# A nanobody against EutQ

EutQ is an ethanolamine utilization protein from Pseudomonadota bacteria, and the sequence used here may represent one domain of it. The site considered spanned several strands, neighbouring loops and a short helix near the C terminus.

Target sequence: MSARVIKAADVEMTHRGGPPGIARVGRAISPDLSPSMAAGFAEFDGCEVEWTVLYDEIVYVIEGEFRLGTKDGELTAQAGDVMWIPEGTSLVYRGTKARIFYTVHPGNWKDRLAE

Starting nanobody: QVQLVEYGGGSVQAGGYLRLSCVASGSSDTIVVMGWYRQAPGKERELVASIIQNFDEDYADSVKGRFTISRDNAKNTVYLQMNSLKPEDTAVYYCAAKFPADLRRAYWGQGTQVTVSS

Predicted structure:
Amino acid sequence: MSARVIKAADVEMTHRGGPPGIARVGRAISPDLSPSMAAGFAEFDGCEVEWTVLYDEIVYVIEGEFRLGTKDGELTAQAGDVMWIPEGTSLVYRGTKARIFYTVHPGNWKDRLAE
Amino acid sequence: QVQLVEYGGGSVQAGGYLRLSCVASGSSDTIVVMGWYRQAPGKERELVASIIQNFDEDYADSVKGRFTISRDNAKNTVYLQMNSLKPEDTAVYYCAAKFPADLRRAYWGQGTQVTVSS
């Protein structure tokens, strides 16, 4: 297994949420490449996507405004900011013309749910 | 104390249908991961269908297009609609669930028998 580049243009973005608004996600690093880490890109614009993270997640905001609704209130991040989201957090992803890079640990979290 | 109880098992002729339900009690949290499993005599337990929250459904190839998993969060209940049943579907069906407080711990029901006669 060797280091490689995943070109942003080769990452296919698919529908994740909306209407209202839109959310898209594109996986760059999958469990086939790394069981310890997964990573990709996501876009959020005018949408609300409910989720409970089943992994630890780090987000880097590439552009726009990324927001995270939690039981304790809403967190807001701008381009250049990093957001940490621990396993078990129930949340709502929101954004205004937001594009993010995300990474999660473990990368094979879906396989571990069957355990 | 979390408890899962399956309902809806029974005997049906091939081509028939059944709807299983799995009712969770004893938790203030909503189920985040749920699976239906089955075990026929002399066989290993196998995943039939799973749902991660409201978005990610997965099905065993042998049941795709015939079975549908769904959930009602207000009742803390998960369902398995089983259509076009075949004798090969005969098994004890179990539900299993995970909650946000500890994603490494699965809770299991006691199982409900499904028998499909030809």

All structures and binding effects described here were computed, and none should be taken as a laboratory measurement. Residues were numbered sequentially along each chain, without an antibody numbering scheme. Every edit was made in the nanobody, and each design was compared with the best so far, called the incumbent.

## CDR2 and its neighbouring loops

The starting nanobody had no reliable modelled pose, so none of its residues had assignable contacts. The first design applied Ile52Arg + Gln53Leu + Phe55Leu + Pro100Asn to CDR2 and CDR3. The set was predicted to be harmful. No dependable pose emerged, leaving no contacts to explain the result.

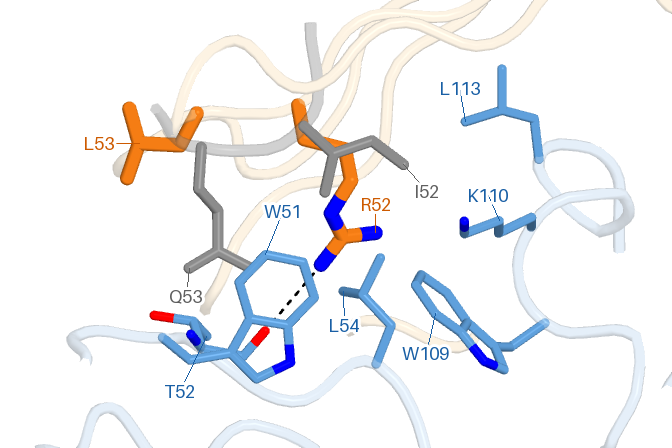
Ile52Arg and Gln53Leu near target Trp51, Trp109 and Lys110, with old side chains gray, new ones orange and target residues blue. In every panel, a dashed line is a polar contact in that particular model; the text follows the consensus of the predictions, so the two can differ.

Val32Arg + Ile52Leu + Gln53Ile put a charge in CDR1 and two aliphatic side chains in CDR2, again at positions without known partners. The prediction was harmful, and the binder's placement stayed uncertain.

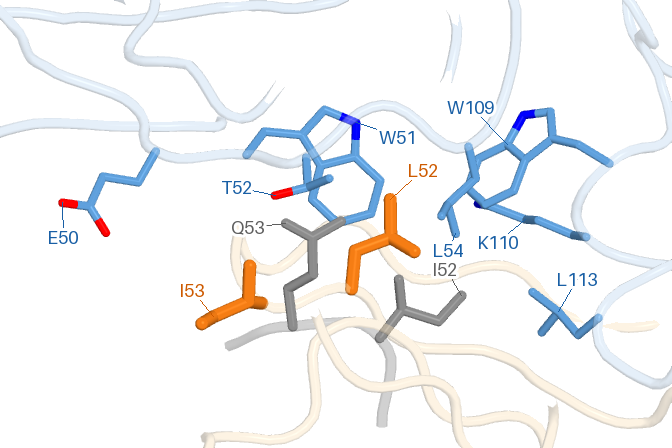
Ile52Leu and Gln53Ile near target Glu50, Trp51 and Trp109.

Val32Phe + Val33Ala + Ile52Val + Leu103Ile resized or reshaped hydrophobic residues in all three loops. This too was predicted to be harmful, with no settled interface from which to infer a cause.

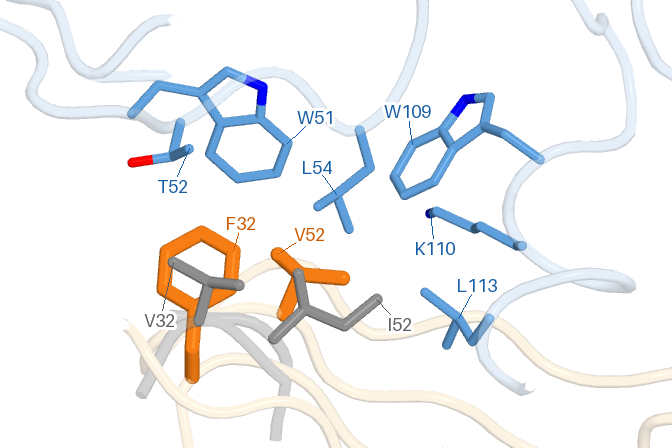
Ile52Val and Val32Phe near target Trp51, Leu54 and Trp109.

Gln53Tyr + Phe55Arg + Lys98Glu + Pro100His moved an aromatic ring within CDR2 and reversed a charge in CDR3. The model judged the combination harmful and still could not place the nanobody reliably.

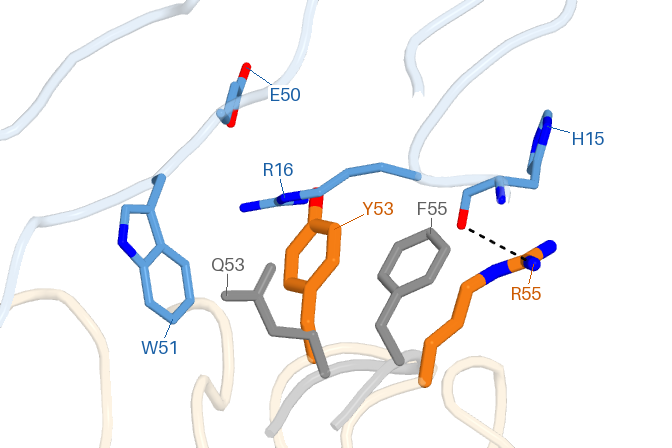
Gln53Tyr and Phe55Arg near target His15, Arg16 and Trp51, with the old binder laid onto the new pose.

Ile52Asn + Gln53Thr + Pro100Arg made the loops more polar overall. These edits were predicted to be harmful, and the pose remained unresolved. The starting sequence was still the incumbent.

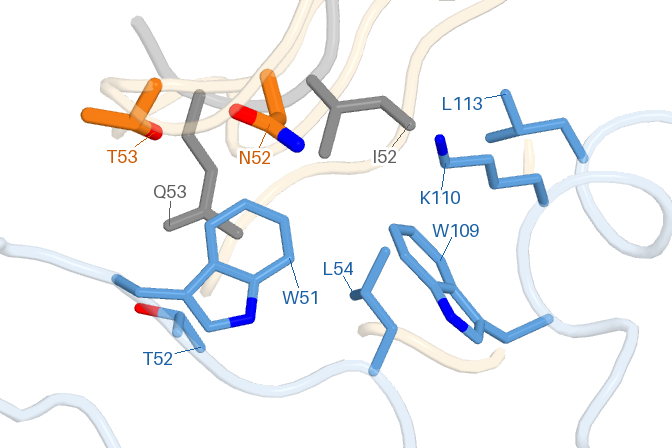
Ile52Asn and Gln53Thr near target Trp51, Thr52 and Trp109.

Val33Leu + Asn54Phe + Asp58Ser + Leu103Val changed another set of residues with no established contacts. Together they were predicted to be helpful, and this design became the incumbent. A defined pose appeared, with binder Leu33 against target Leu54, Lys110 and Leu113, and binder Phe54 against target Val49 and Trp51. Binder Val103 met target Leu54, Glu87 and Gly88, while binder Ser58 only grazed target Lys110. Burial of nonpolar surface probably contributed, although no single edit could be credited.

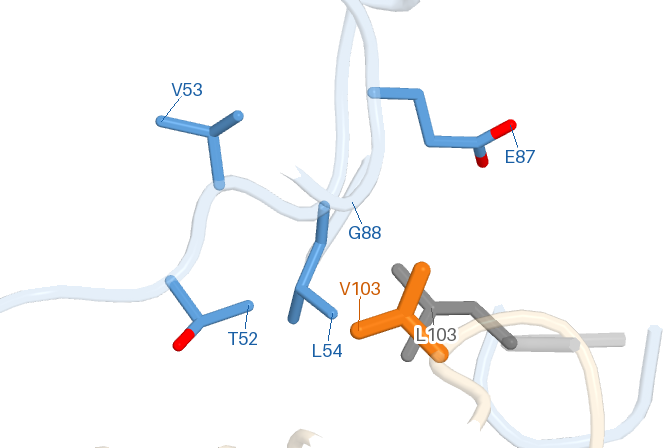
Leu103Val beside target Leu54, Glu87 and Gly88.

## Around target Leu113 and Lys110

Ala96Asp replaced a CDR3 methyl group that rested on target Leu113. It was predicted to be harmful. The aspartate found no steady partner and the pose shifted. Binder Leu33 lost target Leu54 and Lys110, and binder Tyr37 lost target Leu113, although new contacts formed, including a hydrogen bond from binder Lys98 to the target Leu113 backbone. A carboxylate is costly to strip of water, which likely made it a poor neighbour for leucine.

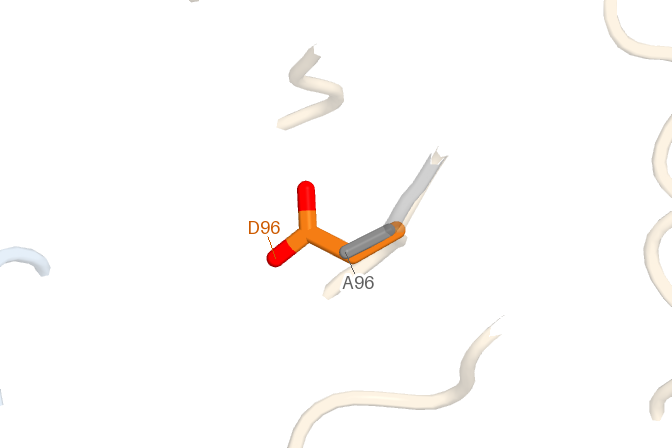
Ala96Asp, with the old binder laid onto the new pose and no target residue near enough to draw.

The next design was Ile52Met + Arg104Tyr + Ala106Gly. Binder Ile52 had lain against target Trp51 and Trp109, Arg104 had formed a salt bridge with target Glu87, and Ala106 had brushed target Leu113. The predicted effect was severely harmful, and the pose became unreliable. Losing the ion pair was one plausible cause, but altered packing or a more flexible CDR3 could also have contributed.

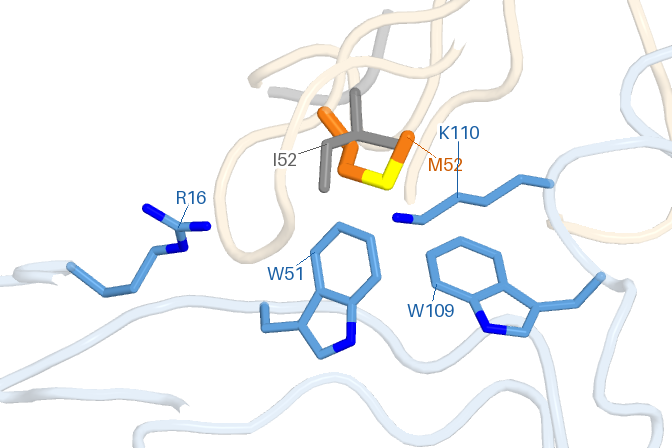
Ile52Met beside target Trp51, Trp109 and Lys110.

Ser50Ala removed the hydroxyl from a CDR2 residue in marginal contact with target Lys110. The model rated the edit harmful. The alanine only skimmed target Leu113. Some packing appeared around target Trp51 and Thr52, but binder Leu33 and the Asp56 salt bridge both lost target Lys110, and binder Leu47 left target Asp111. The small polar serine may have helped seat the target helix.

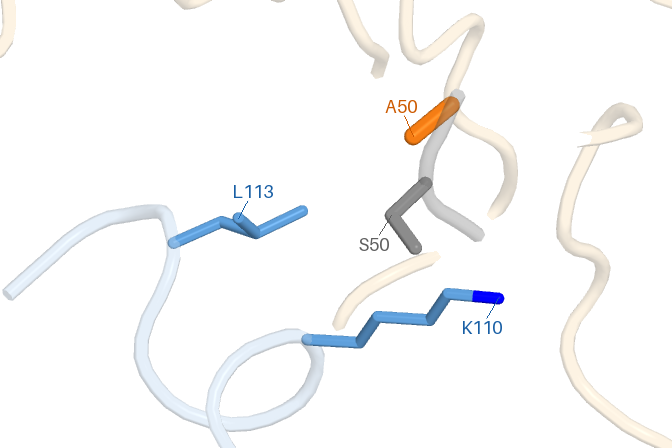
Ser50Ala near target Lys110 and Leu113.

Leu33Asp put a charge on the CDR1 residue nestled among target Leu54, Lys110 and Leu113. This was predicted to be very harmful, and no trustworthy pose remained. The nearby lysine apparently could not compensate for a carboxylate between two leucines. The binder's leucine had probably been using the hydrocarbon stem of that lysine as a packing surface.

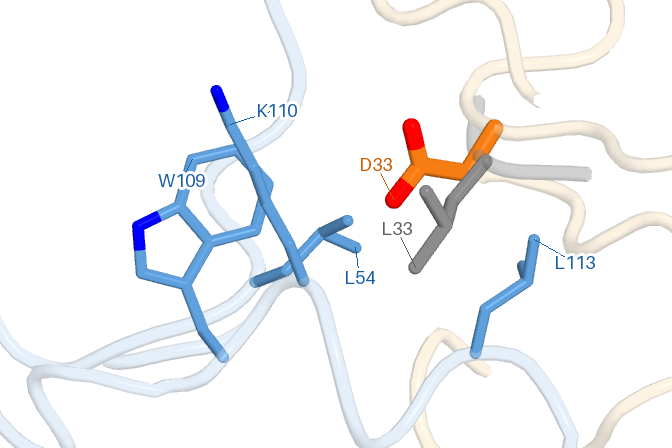
Leu33Asp among target Leu54, Lys110 and Leu113.

Ser50Trp placed a large ring where the serine had lightly touched target Lys110. The prediction was harmful. The tryptophan did lie against that lysine, and binder Val32 gained target Thr52, but binder Leu33 and Leu47 lost their contacts with target Lys110 and Asp111, as they had with alanine. Since a smaller and a larger replacement both fared worse, the position seemed to favor serine's combination of size and polarity.

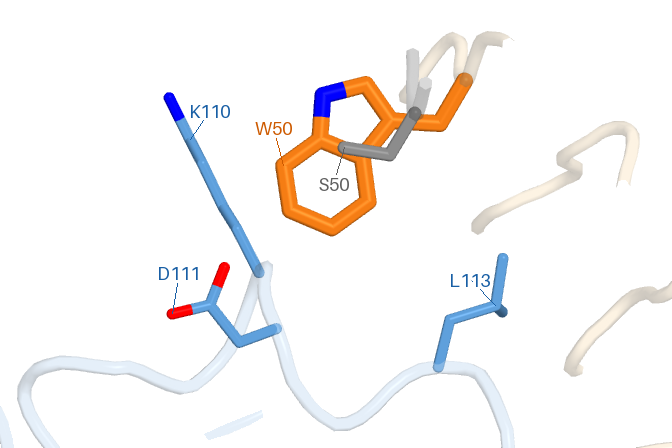
Ser50Trp beside target Lys110, Asp111 and Leu113.

## The surfaces flanking target Leu54

Val32Tyr + Phe54Asn + Asp56Tyr altered three contacting residues. Binder Val32 had touched target Trp51 and Leu54, Phe54 had covered target Val49 and Trp51, and Asp56 had formed salt bridges with target Arg16 and Lys110. The set was predicted to be strongly harmful, and the defined pose was lost. Crowding at position 32, removal of the ring at 54 and loss of the charge at 56 were all possible causes.

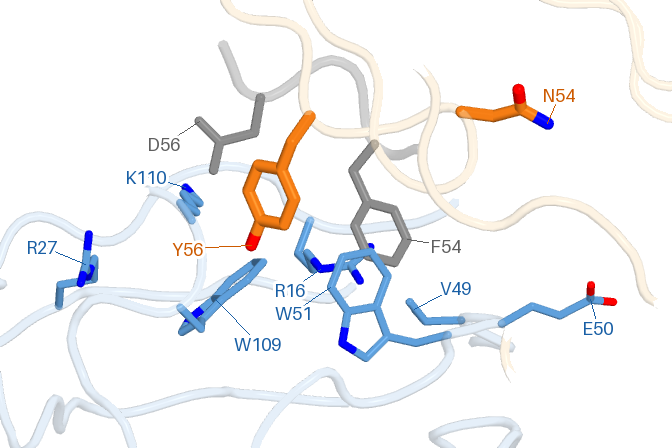
Asp56Tyr and Phe54Asn near target Arg16, Val49, Trp51 and Lys110.

Val103Arg lengthened a CDR3 side chain that sat against target Leu54, Glu87 and Gly88. The model found it highly harmful and gave no dependable pose. Although the glutamate offered an opposite charge, a long, charged side chain probably fitted poorly where compact valine had covered the target's leucine.

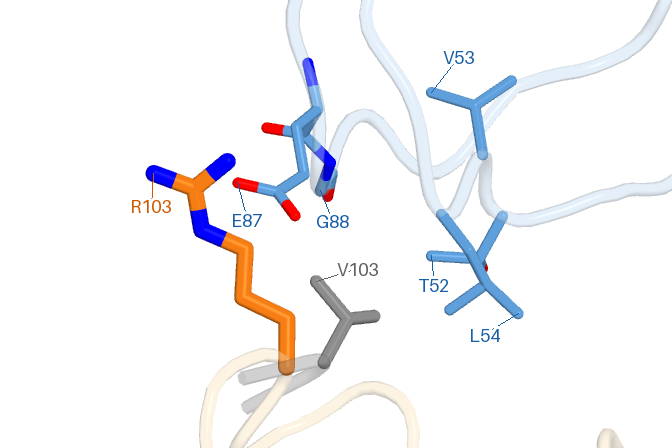
Val103Arg beside target Leu54, Glu87 and Gly88, with the variant laid onto the earlier pose.

Val32Met + Ile52Tyr + Asp56Glu + Ala97Leu enlarged four residues. Binder Val32 and Ile52 had both packed against target Trp51, Asp56 had paired with target Arg16 and Lys110, and Ala97 had just reached target Leu113. The combination was predicted to be very harmful. The placement again became uncertain, perhaps because a close-fitting surface could not absorb so much added volume.

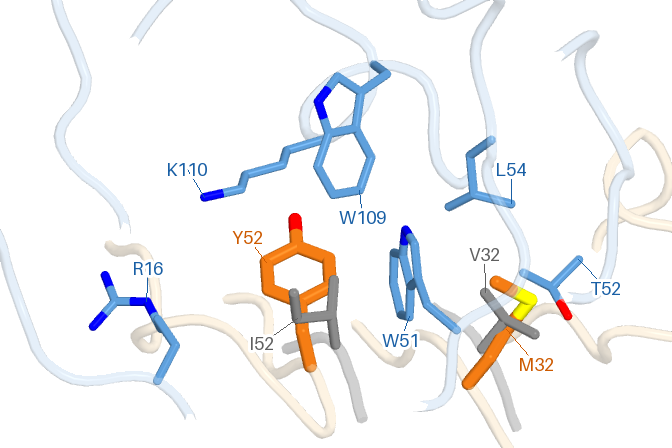
Ile52Tyr and Val32Met near target Trp51, Leu54 and Trp109.

Phe55Gly removed a CDR2 ring that had no steady contact with the target. It was predicted to be greatly helpful and was carried into the incumbent. The glycine had no steady partner either, but binder Ser50 now hydrogen-bonded to the target Lys110 backbone, and binder Ser58 to target Asp111. Binder Lys98 gained target Leu54, while Val103 gave up target Glu87 and Gly88. Glycine permits backbone angles that other residues disfavor, so it may have let CDR2 turn more easily and position its neighbours.

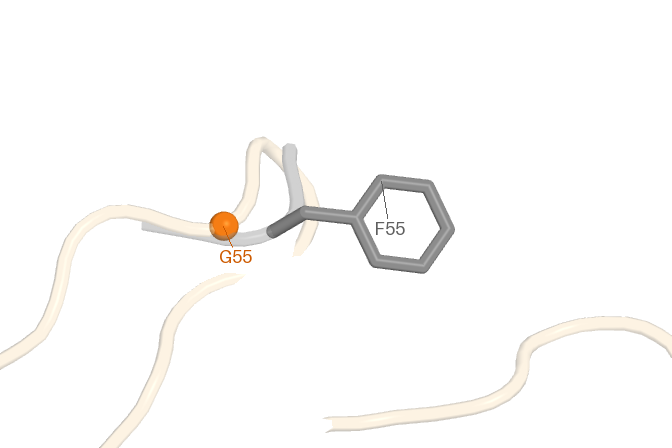
Phe55Gly, with no target residue close enough to be shown.

## The target's C-terminal tail and Trp51 strand

Leu33Gly deleted the side chain that filled the space between target Leu54, Lys110 and Leu113. A harmful effect was predicted. The glycine barely reached target Leu113, which binder Tyr37 and Ala96 also lost, and the bond from binder Ser58 to target Asp111 disappeared. Binder Ala106 gained target Ala114. Together with the aspartate result, this suggested that position 33 needed nonpolar bulk.

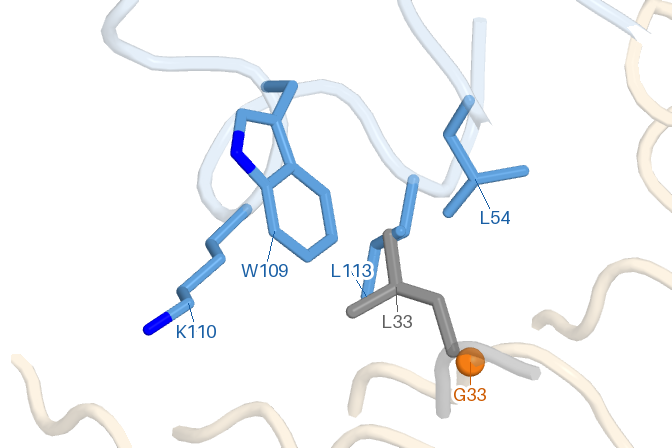
Leu33Gly among target Leu54, Lys110 and Leu113.

Ala106Pro changed a residue late in CDR3 that had only brushed target Leu113. The edit was predicted to be helpful and joined the incumbent. The proline packed against target Ala114. Its ring probably supplied extra nonpolar surface and may also have stiffened the loop.

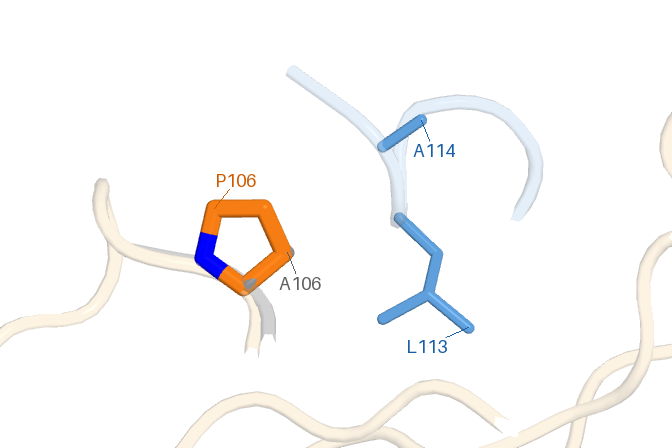
Ala106Pro beside target Leu113 and Ala114.

Val32Met + Gln53Ile + Phe54Trp reworked the residues around target Trp51, which all three had touched. Binder Val32 had also met target Leu54, Gln53 had hydrogen-bonded to the target Glu50 backbone, and Phe54 had reached target Arg16 and Val49. The predicted result was severely harmful. The methionine added target Thr52, and binder Val103 regained target Glu87 and Gly88. However, the isoleucine lacked the hydrogen bond, the tryptophan missed target Val49, and binder Lys98 left target Leu54. Larger or greasier side chains apparently did not improve the fit, though their separate effects were unknown.

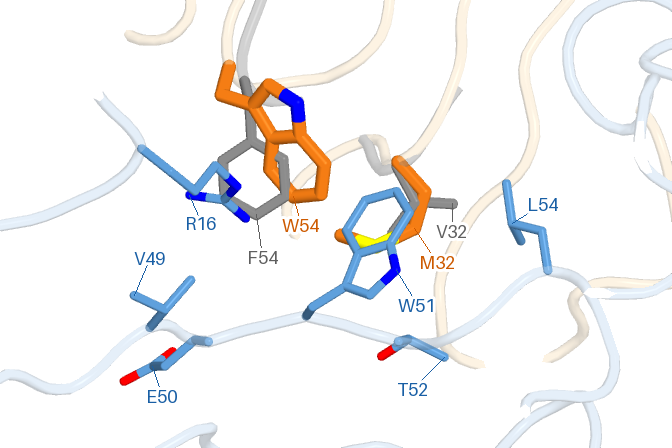
Phe54Trp and Val32Met near target Arg16, Val49, Trp51 and Leu54.

Ile31Pro + Gln53Lys + Glu57Thr changed two residues without steady contacts, along with the glutamine that touched target Trp51 and bonded to the target Glu50 backbone. The model rated the set helpful, making it the incumbent. The lysine kept both interactions, the threonine grazed target Lys110, and the proline had no steady partner. Binder Pro100 lost target Thr52. These small contact changes did not explain the gain, which may have reflected loop shape or charge.

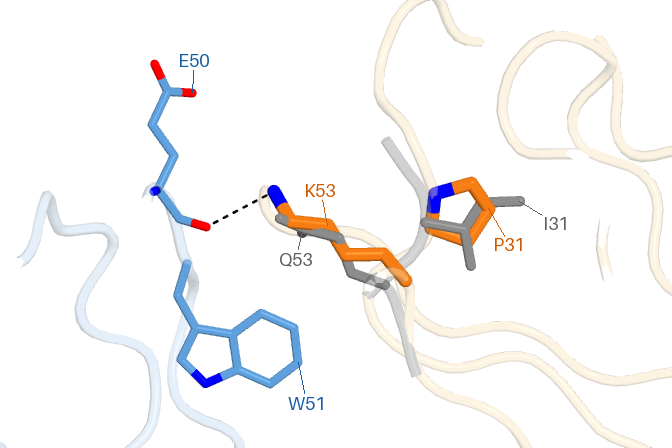
Gln53Lys and Ile31Pro near target Glu50 and Trp51.

## The assembled interface

That last incumbent was the best design overall, predicted to be far better than the start and modelled with a confident interface. It carried Ile31Pro + Val33Leu + Gln53Lys + Asn54Phe + Phe55Gly + Glu57Thr + Asp58Ser + Leu103Val + Ala106Pro.

Final nanobody: QVQLVEYGGGSVQAGGYLRLSCVASGSSDTPVLMGWYRQAPGKERELVASIIKFGDTSYADSVKGRFTISRDNAKNTVYLQMNSLKPEDTAVYYCAAKFPADVRRPYWGQGTQVTVSS

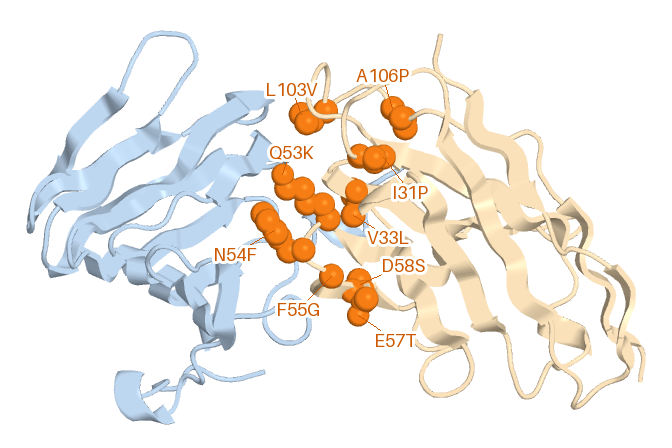
The final complex, with the target pale blue, the binder pale orange and side chains that differ from the start as orange spheres.

The predictions favored a closely fitted nonpolar core. Binder Leu33 lay between target Leu54, Lys110 and Leu113, supported by compact Val32, Ala96 and Val103. Binder Ile52 and the Phe54 ring covered target Trp51, while Pro106 and framework Trp108 met target Ala114.

Around this core, the favored design placed polar groups against specific partners. Binder Ser50 and Ser58 bonded to the target Lys110 backbone and Asp111, and binder Tyr37, Lys53 and Lys98 bonded to target backbone. Binder Asp56 paired with target Arg16, and binder Arg104 with target Glu87. Glycine was preferred over phenylalanine at binder position 55, despite making no steady contact.

The predictions argued against acids at binder positions 33 and 96, arginine at 103, emptying position 33, and exchanging Ser50 for alanine or tryptophan. Combinations that added bulk around target Trp51 were also disfavored, though no single edit in them was isolated.